# A nanobody against a Paenibacillus RNA 2'-phosphotransferase

The target was an RNA 2'-phosphotransferase from Paenibacillus, possibly a single domain of the enzyme.

Target sequence: MDKKTELSLSKFISKVLRHEAKRFGLDQDEDNFVNLTQFIQVIRQEFTGSASIVDIQYLLTSSEKQGIKRFQIEGDKVRATYKHTWKKGKQLNDNFTNDEL

Starting nanobody: QVQLVESGGGLVQAGGSLRLSCAASGSISSDDLMGWYRQAPGKQRELVATILGDVFESYADSVKGRFTISRDNAKNTVYLQMNSLKPEDTAVYYCRHTDFTGPGSRDYWGQGTQVTVSS

A model of the two together, with the target as the first chain:
């Protein structure tokens, strides 16, 4: 996967999970998780580039900002993370200006 | 069109081990989600373990460190190695295959294999 496509896919994943889950028919639970299968289908159907399951899986598990994972898979569900999701006594860099990663 | 057949269940004493197998009737690609679920009497079916894209394993908290999901693509088979079994693991275990081709996901379920853990 080239870097331009990787960046575009990463941004699309973040937009869907953080801002537009309901628009794409994804129901979030009280912890902001959506169904992993449904999420993957949304990405494969709606992303304008080509995205394999391996590419999606890689971004969901490896994408970081300032050393903090941007997404989380648990079993058959997935969510975007925020500073408060990971922070428990850990100090984030003060240059980080929003909750989303 | 894909049939999943679980095997390897049975009766085992607490602390014992079992290995479940899930054989698929056709070729399954690594571009999928495979998983094990279980259902105890009177309870809802619950997730045990998944493997996404043939590389990413995830586990329910209740089985972490005791159970391992794996797959052998040459044999079209997914396994669940269950160690340090507890009576609470007693359930019918189901294999699930999610195929992402086409406009919607296609879910295939096996018929289940009984696991009984005696105290």
């Amino acid at each position: 996967m080239d870097k331009k496509t990787e960046l575009s896919l990463s941004k699309f994943i973040s937009k869907v999970l953080r801002h537009e889950a309901k628009r794409f028919g994804l129901d979030q639970d009280e912890d902001n998780f959506v169904n992993l299968t449904q999420f993957i289908q949304v990405i494969r159907q709606e992303f304008t580039g080509s995205a394999s399951i391996v590419d999606i899986q890689y971004l969901l598990t490896s994408s970081e900002k300032q050393g903090i994972k941007r997404f989380q898979i648990e079993g058959d569900k997935v969510r975007a993370t925020y500073k408060h999701t990971w922070k428990k006594g850990k100090q984030l860099n003060d240059n980080f200006t929003n909750d989303e990663l | 069109q894909v049939q999943l057949v679980e095997s390897g269940g049975g009766l085992v004493q607490a602390g014992g081990s079992l290995r479940l197998s899930c054989a698929a009737s056709g070729s399954i690609s690594s571009d999928d989600l495979m998983g094990w679920y279980r259902q105890a009497p009177g309870k809802q079916r619950e997730l045990v373990a998944t493997i996404l894209g043939d590389v990413f394993e995830s586990y329910a908290d209740s089985v972490k460190g005791r159970f391992t999901i794996s797959r052998d693509n040459a044999k079209n088979t997914v396994y669940l190695q269950m160690n340090s079994l507890k009576p609470e693991d007693t359930a019918v275990y189901y294999c699930r295959h999610t195929d992402f081709t086409g406009p919607g996901s296609r879910d295939y379920w096996g018929q289940g294999t009984q696991v009984t853990v005696s105290s």

The site comprised two helical stretches of the target, Leu36 to Gln45 and Ile53 to Thr61, together with strand residues Ile73 and Glu74 and loop residues Gly75 and Asp76. Both chains are numbered sequentially, without an antibody numbering scheme. Nothing was measured in a laboratory: every structure and outcome here is a computer prediction.

At the start, the nanobody's CDR1 touched the target's Leu36, Arg44 and Ile53, CDR2 reached from Ile40 across Gln57 to Gly75, and CDR3 lay along Thr37, Ile40 and Gln41. All substitutions were in the nanobody, and each mutant was built on, and compared with, the best design so far.

1. Val55→Gly + Gly104→Pro outperformed the starting design in silico. In CDR2, Val55 had rested on the target's Gln57, which glycine only grazed, while neighbouring Asp54 gained contact with the target's Val54 and a backbone hydrogen bond to Gln57. Pro104 in CDR3 made no lasting contact. A more pliable CDR2 or a stiffer CDR3 may have helped, and both substitutions were carried forward.

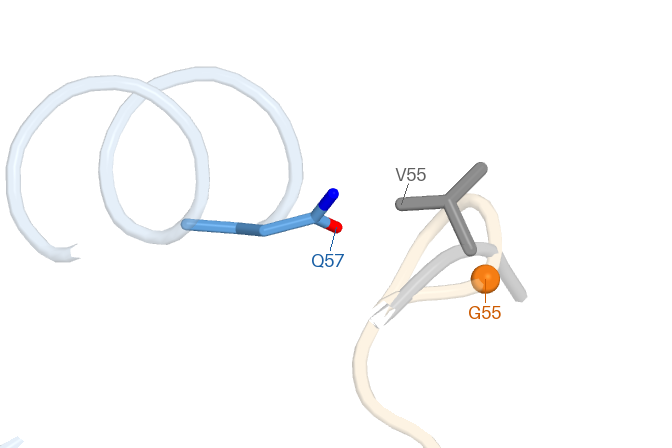
Val55→Gly beside the target's Gln57, with the old side chain in gray, the new one in orange and target residues in blue. These views use one predicted model apiece and draw its polar contacts as dashes; the description keeps to bonds found in a majority of the models.

2. Leu33→Ser + Leu52→Val + Phe100→Tyr underperformed badly in silico, and no reliable binding mode emerged. Leu33 had packed against the target's Leu36, Leu52 against Ile53 and Gln57, and Phe100 against Thr37, Ile40, Gln41 and Ile53. Shortening two leucines and adding a hydroxyl to the ring plausibly disrupted this largely nonpolar contact across all three loops.

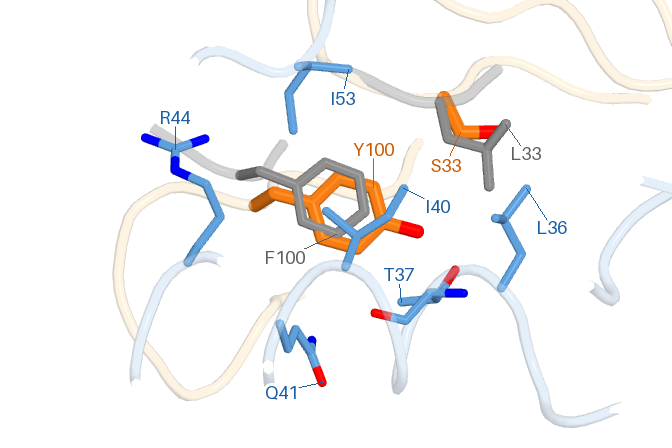
Phe100→Tyr and Leu33→Ser laid onto the earlier pose, near the target's Leu36, Thr37, Ile40 and Ile53.

3. With Leu33→Ile alone, the nanobody underperformed by a wide margin in silico. The CDR1 leucine had lain against the target's Leu36, whereas the mutant could not be placed with confidence. Isoleucine is equally large and hydrophobic but branches next to the backbone, so shape appeared to matter here.

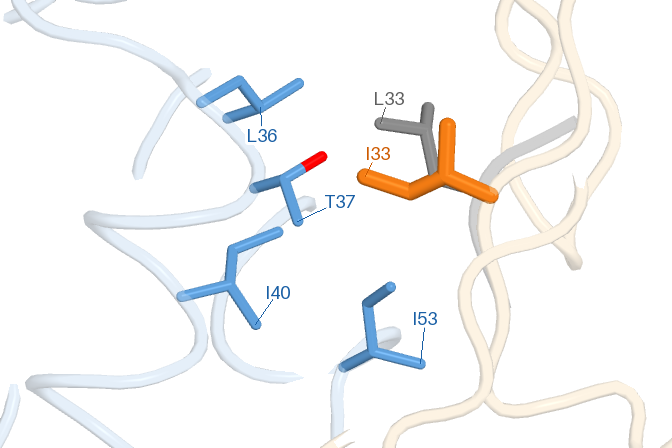
Leu33→Ile near the target's Leu36, Thr37, Ile40 and Ile53.

4. The Ser105→Ala mutant greatly underperformed in silico. Alanine touched the target's Gln41 just as the CDR3 serine had, so the local contacts did not explain the drop. Further away, Leu33 left the target's Leu36 and Leu47 left Asp76. The serine hydroxyl may have helped to set the loop's position.

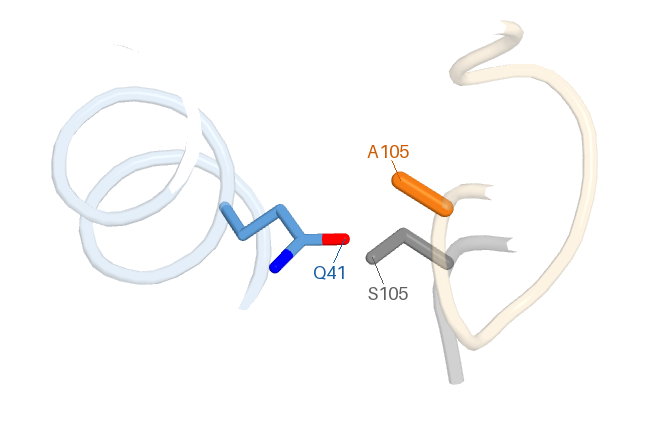
Ser105→Ala beside the target's Gln41.

5. Gly53→Arg underperformed severely in silico, leaving the nanobody without a dependable placement. This CDR2 glycine had only brushed the target's Ile53 and Gln57. A residue with little contact can still be essential: there may have been no room for a side chain, or the turn may have needed backbone angles that glycine adopts most easily.

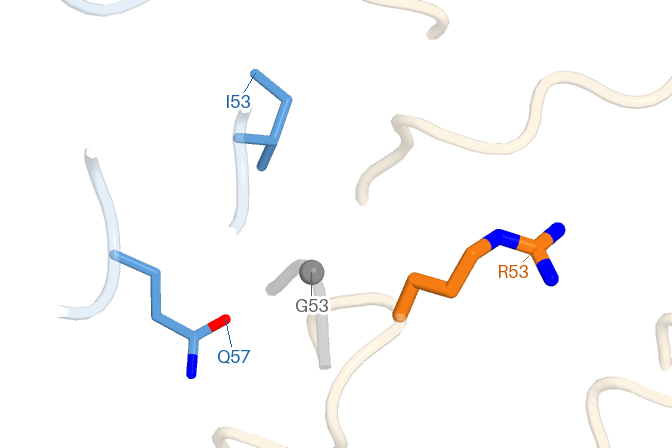
Gly53→Arg laid onto the earlier pose, near the target's Ile53 and Gln57.

6. Asp32→Gly + Ser105→Val also underperformed heavily in silico, with no credible arrangement of the complex. Asp32 in CDR1 had hardly reached the target's Ile53, and Ser105 had touched Gln41. As in mutant 4, position 105 lost its hydroxyl, although a loosened CDR1 could also have contributed.

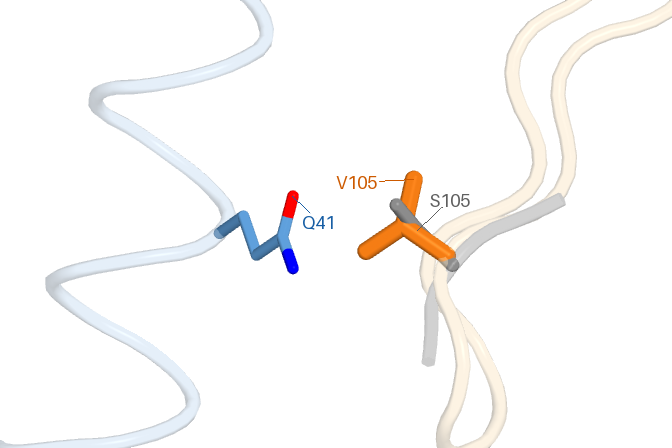
Ser105→Val beside the target's Gln41.

7. For Asp31→Glu + Thr98→Val + Phe100→Ile, the result in silico was marked underperformance. Asp31 had formed a salt bridge with the target's Arg44 and a hydrogen bond to the Ile53 backbone; the longer glutamate lost both and contacted Val54 and Gln57 instead. Val98 stayed on the target's Thr37, and Ile100 kept most of the phenylalanine's partners. The lost polar bonds were one possible cause.

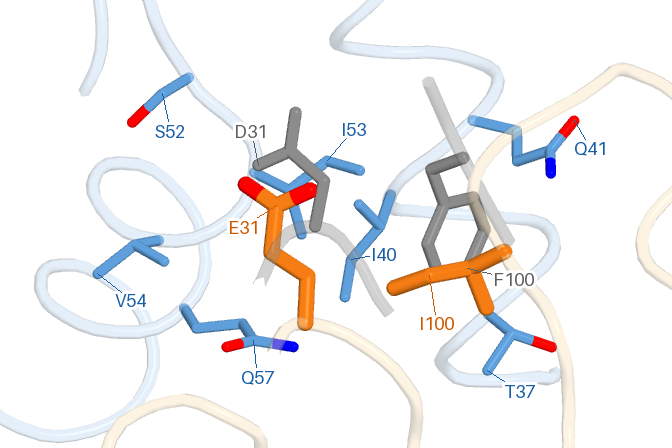
Phe100→Ile and Asp31→Glu near the target's Thr37, Ile40, Gln41, Ile53, Val54 and Gln57.

8. Asp54→Ile outperformed the best design so far in silico. The isoleucine kept the aspartate's contact with the target's Val54 and its backbone hydrogen bond to Gln57, and it also packed against Gln57. Elsewhere, the nanobody's Gly53 gained a backbone bond to Gln57, and Arg96 formed a salt bridge with the target's Asp76. A hydrocarbon side chain probably suited this helix face better than a carboxylate, which is costly to strip of water. Ile54 was retained.

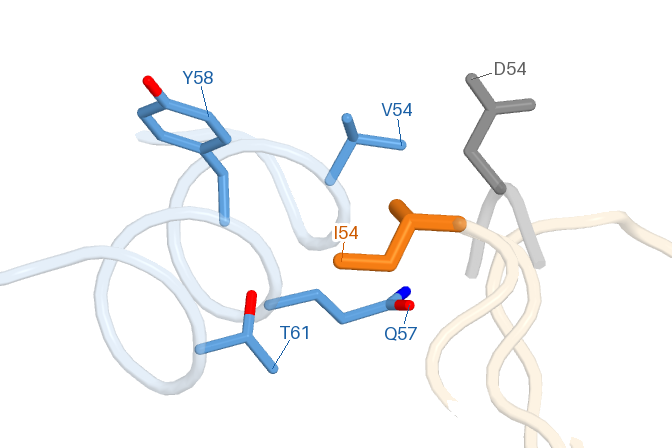
Asp54→Ile against the target's Val54, Gln57, Tyr58 and Thr61.

9. Ser30→Ile + Thr101→Tyr underperformed substantially in silico. Ile30 in CDR1 lost the serine's faint contact with the target's Gln57. In CDR3, Tyr101 kept the threonine's packing on the target's Ile53 and leaned on Arg44, but its backbone no longer bonded to that arginine. Phe100 lost its backbone bond to Gln41 too, suggesting that the bulky ring had displaced the loop.

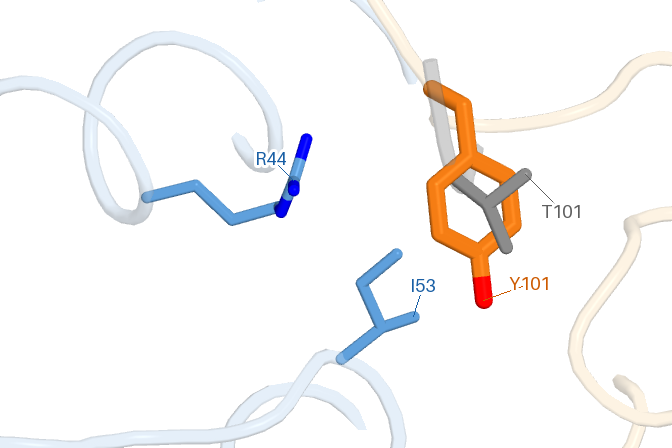
Thr101→Tyr beside the target's Arg44 and Ile53.

10. When Gly53→Asp + Ser58→Asn was tried, it underperformed sharply in silico and gave no trustworthy pose. The Gly53 backbone had bonded to the target's Gln57, while Ser58, also in CDR2, had touched Glu74 and bonded to the Gly75 backbone. Replacing the glycine had been enough to upset mutant 5, so the asparagine's share remained unknown.

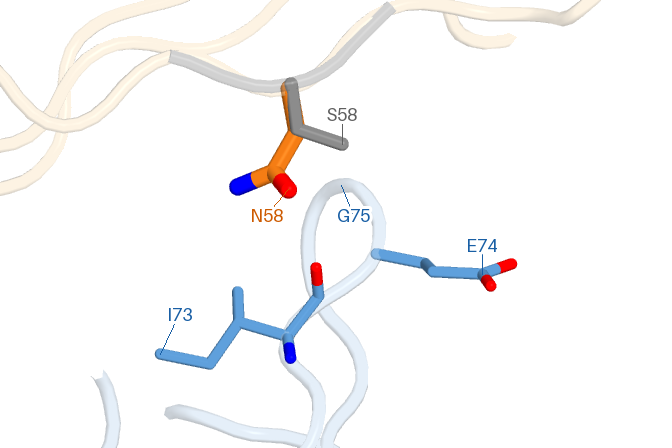
Ser58→Asn laid onto the earlier pose, near the target's Ile73, Glu74 and Gly75.

11. Leu52→Phe + Ser58→Thr + Arg106→Glu fell far behind, underperforming in silico. Phe52 reached the target's Ile40 and Ile53 as well as Gln57, but the nanobody shifted, and the backbone bonds from its Gly53 and Ile54 to Gln57 disappeared. Thr58 kept the bond to the target's Gly75 while leaving Glu74, and position 106 in CDR3 had no stable contact with either charge. The larger ring may have wedged CDR2 out of place.

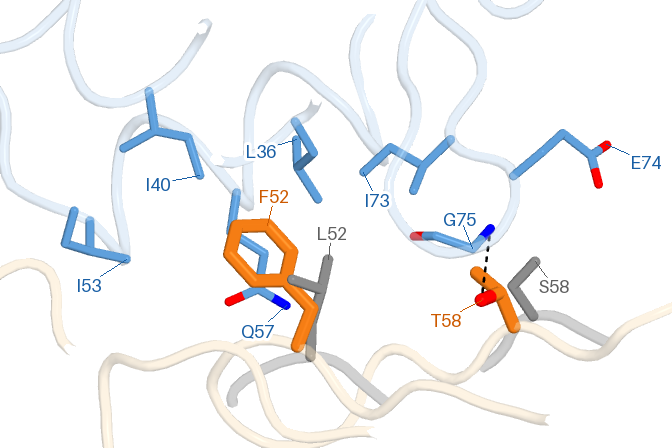
Leu52→Phe and Ser58→Thr near the target's Ile40, Ile53, Gln57, Glu74 and Gly75.

12. Asp32→Ile + Gly102→Asp roughly matched the best design so far in silico. Ile32 made no persistent contact. Asp102 in CDR3 gained a salt bridge with the target's Arg44 and a backbone bond to Gln41, where glycine had scarcely touched either. Backbone bonds from Gly53 to the target's Gln57 and from Phe100 to Arg44 were lost, perhaps cancelling the gain. The pair was not kept.

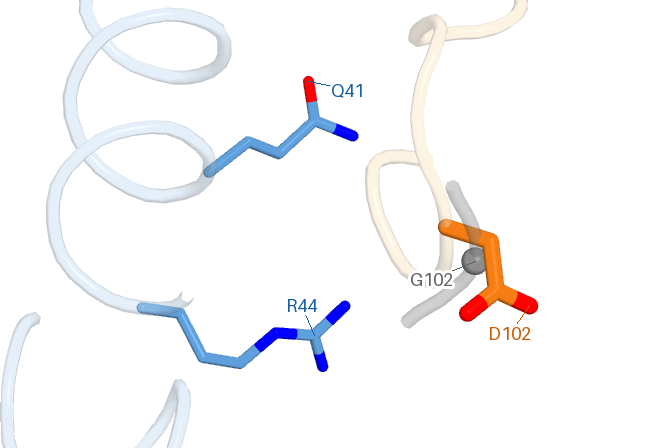
Gly102→Asp beside the target's Gln41 and Arg44.

13. The combination Asp31→Ile + Ile54→Gly strongly underperformed in silico. Ile31 let go of the target's Ile53, and Gly54 gave up the packing on Val54 and Gln57 along with its backbone bond. The nanobody's Leu52 and Gly53 also lost their hold on Gln57. This agreed with mutant 8 in suggesting that a nonpolar side chain at 54 anchored CDR2, though position 31 may have added to the loss.

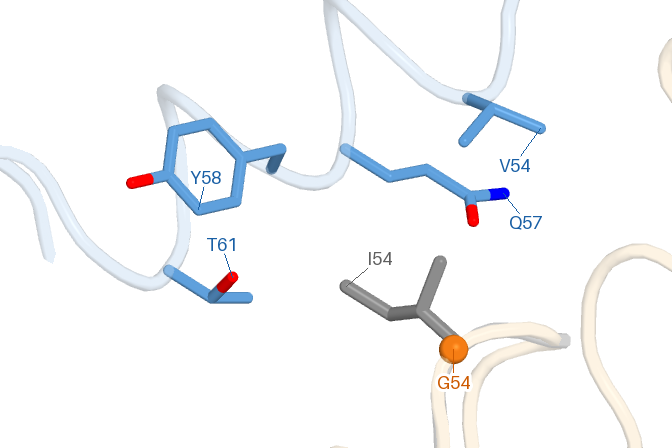
Ile54→Gly near the target's Val54, Gln57, Tyr58 and Thr61.

14. Asp31→Val + Asp32→Tyr underperformed in silico by a large amount. Val31 lost the aspartate's contact with the target's Ile53, Tyr32 merely skimmed Gln57 as its predecessor had, and the nanobody's Ile54 lost its backbone bond to Gln57. Making CDR1 more hydrophobic thus brought no new packing.

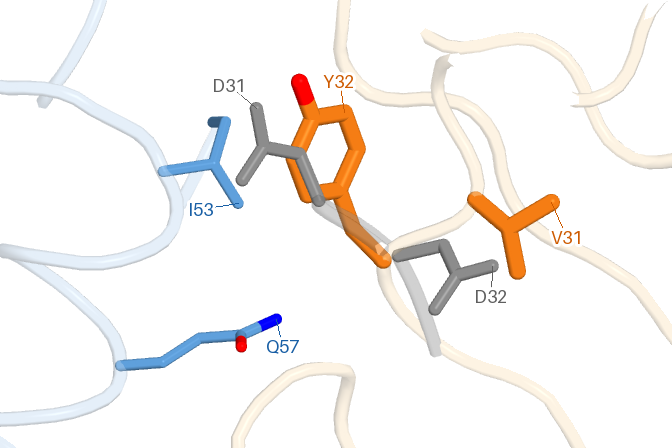
Asp31→Val and Asp32→Tyr near the target's Ile53 and Gln57, with the old nanobody laid onto the new pose.

15. With Ser30→His + Phe100→Met + Gly102→Asp, the mutant outperformed the best design so far in silico. His30 added a backbone hydrogen bond to the target's Gln57. Met100 preserved the packing on Thr37, Ile40 and Ile53 and the backbone bonds to Gln41 and Arg44, while Asp102 formed no salt bridge this time. Leu33 and Leu52 both gained contact with the target's Leu36. Flexible methionine may have let the surfaces settle closer, but no substitution could be credited alone. All three were carried forward.

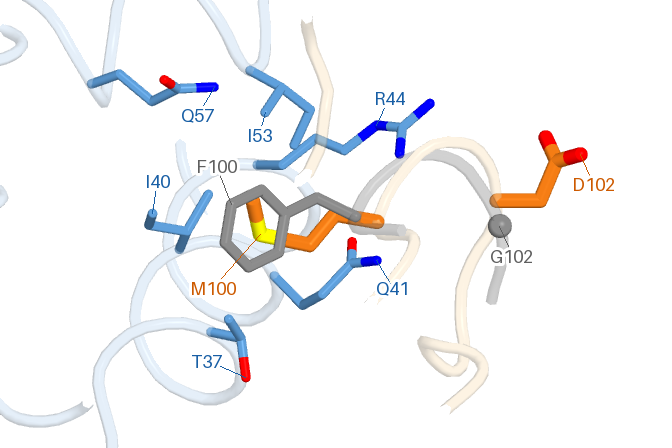
Phe100→Met and Gly102→Asp near the target's Thr37, Ile40, Gln41, Arg44 and Ile53.

16. Asp31→Ile + Leu33→Tyr + Pro104→Lys underperformed steeply in silico. Ile31 still touched the target's Ile53, Tyr33 kept the leucine's partners Leu36, Thr37 and Asp76, and Lys104 found no steady partner. The losses lay elsewhere: Thr50 no longer bonded to the target's Gly75, nor Thr101 to Arg44, and Leu52 left Leu36. A bulkier residue at 33 or a less rigid CDR3 might have disturbed these neighbours.

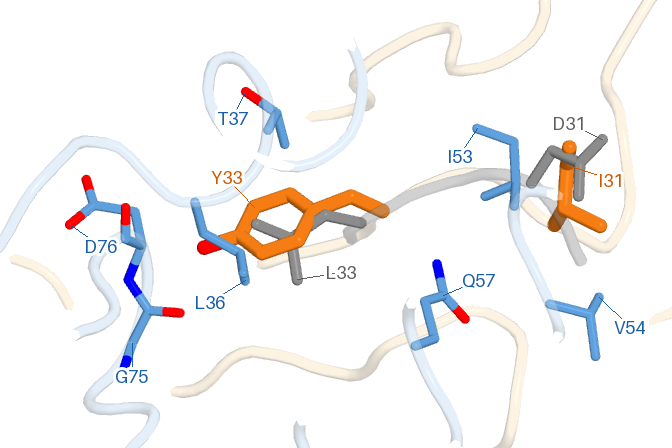
Leu33→Tyr and Asp31→Ile near the target's Leu36, Thr37, Ile53 and Asp76.

17. Thr50→Ser + Gly53→Tyr + Phe56→Asn, all in CDR2, led to pronounced underperformance in silico. Ser50 kept the threonine's interactions with the target's Gly75. Tyr53 lost the backbone bond to Gln57, and Asn56 touched Thr61 but no longer covered Ile73. Both the missing glycine and the missing aromatic cover were plausible causes.

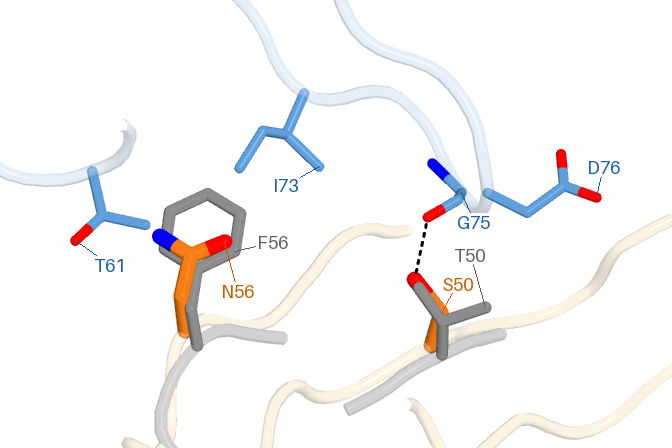
Thr50→Ser and Phe56→Asn near the target's Thr61, Ile73, Gly75 and Asp76.

18. The Asp31→Glu + Leu33→Phe mutant underperformed in silico, plainly but not drastically. Glu31 added contacts with the target's Val54 and Gln57, and Phe33 added Gly75 to the leucine's partners. Leu52, however, lost the target's Leu36, as it had with tyrosine at 33. A ring there may have crowded it out, and the extra contacts did not compensate.

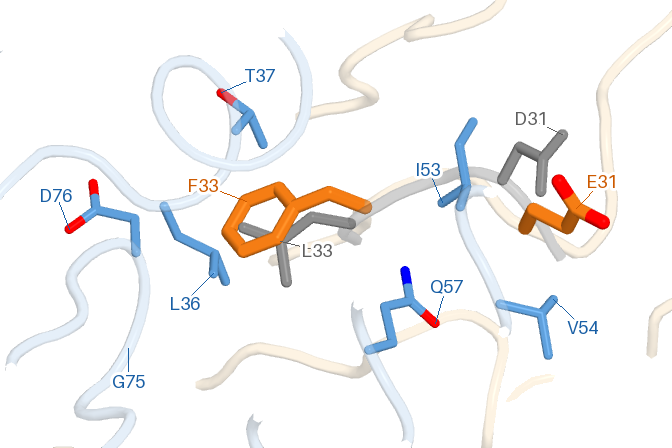
Leu33→Phe and Asp31→Glu near the target's Leu36, Thr37, Val54, Gln57, Gly75 and Asp76.

19. Asp32→Tyr + Leu33→Met + Ile54→Val performed about on a par with the best design so far in silico. Unlike in mutant 14, Tyr32 entered the interface, packing on the target's Leu36, Thr37, Ile40 and Gln57 and hydrogen bonding to Thr37. Met33 retained only Asp76, and the nanobody's new valine retained only packing on Gln57. The tyrosine seemed to take over the role of Leu33 without net benefit, and the mutant was not adopted.

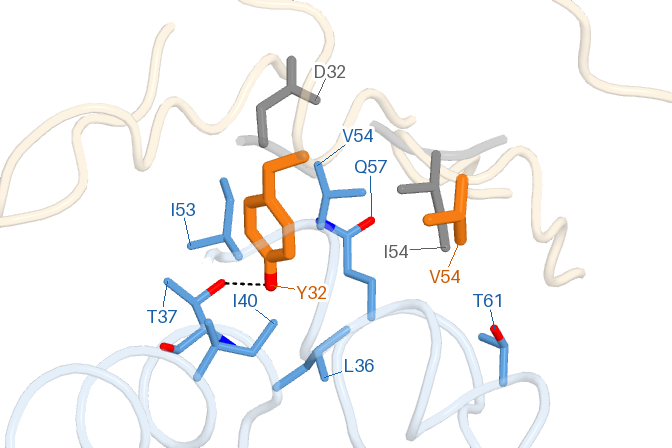
Ile54→Val and Asp32→Tyr near the target's Leu36, Thr37, Ile40, Val54 and Gln57.

The best design overall was mutant 15, carrying Ser30→His + Asp54→Ile + Val55→Gly + Phe100→Met + Gly102→Asp + Gly104→Pro. It far outperformed the starting nanobody in silico, and its interface was predicted with confidence.

Final nanobody: QVQLVESGGGLVQAGGSLRLSCAASGSISHDDLMGWYRQAPGKQRELVATILGIGFESYADSVKGRFTISRDNAKNTVYLQMNSLKPEDTAVYYCRHTDMTDPPSRDYWGQGTQVTVSS

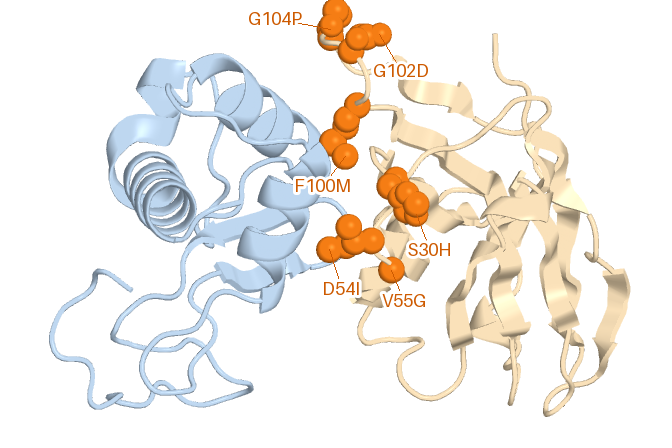
The final complex, with the target in pale blue, the nanobody in pale orange and side chains that differ from the start as orange spheres.

The predictions favored nonpolar side chains of the right shape over the target's helices: Leu33 and Leu52 on Leu36, Met100 on Thr37, Ile40 and Ile53, Ile54 on Val54 and Gln57, and Phe56 on Thr61 and Ile73. Around them, the target's Gln57 bonded to the backbone of nanobody residues 30, 53 and 54, while Gln41 and Arg44 engaged the CDR3 backbone at 100 and 101, and Gln41 also bonded to Ser105. At the target's loop, the small hydroxyl residues Thr50 and Ser58 held the Gly75 backbone, and Tyr37 and Arg96 paired with Asp76.

The clearest things to avoid, each shown by a single substitution, were isoleucine at nanobody position 33, arginine for Gly53, alanine for Ser105 and aspartate rather than isoleucine at 54. Every mutant that replaced Gly53 or Asp31, or put a ring at 33, 52 or 101, also fared worse, though nearly all carried other changes. Overall, the predictions favored a snug fit that preserved the backbone hydrogen bonds over added bulk or additional contacts.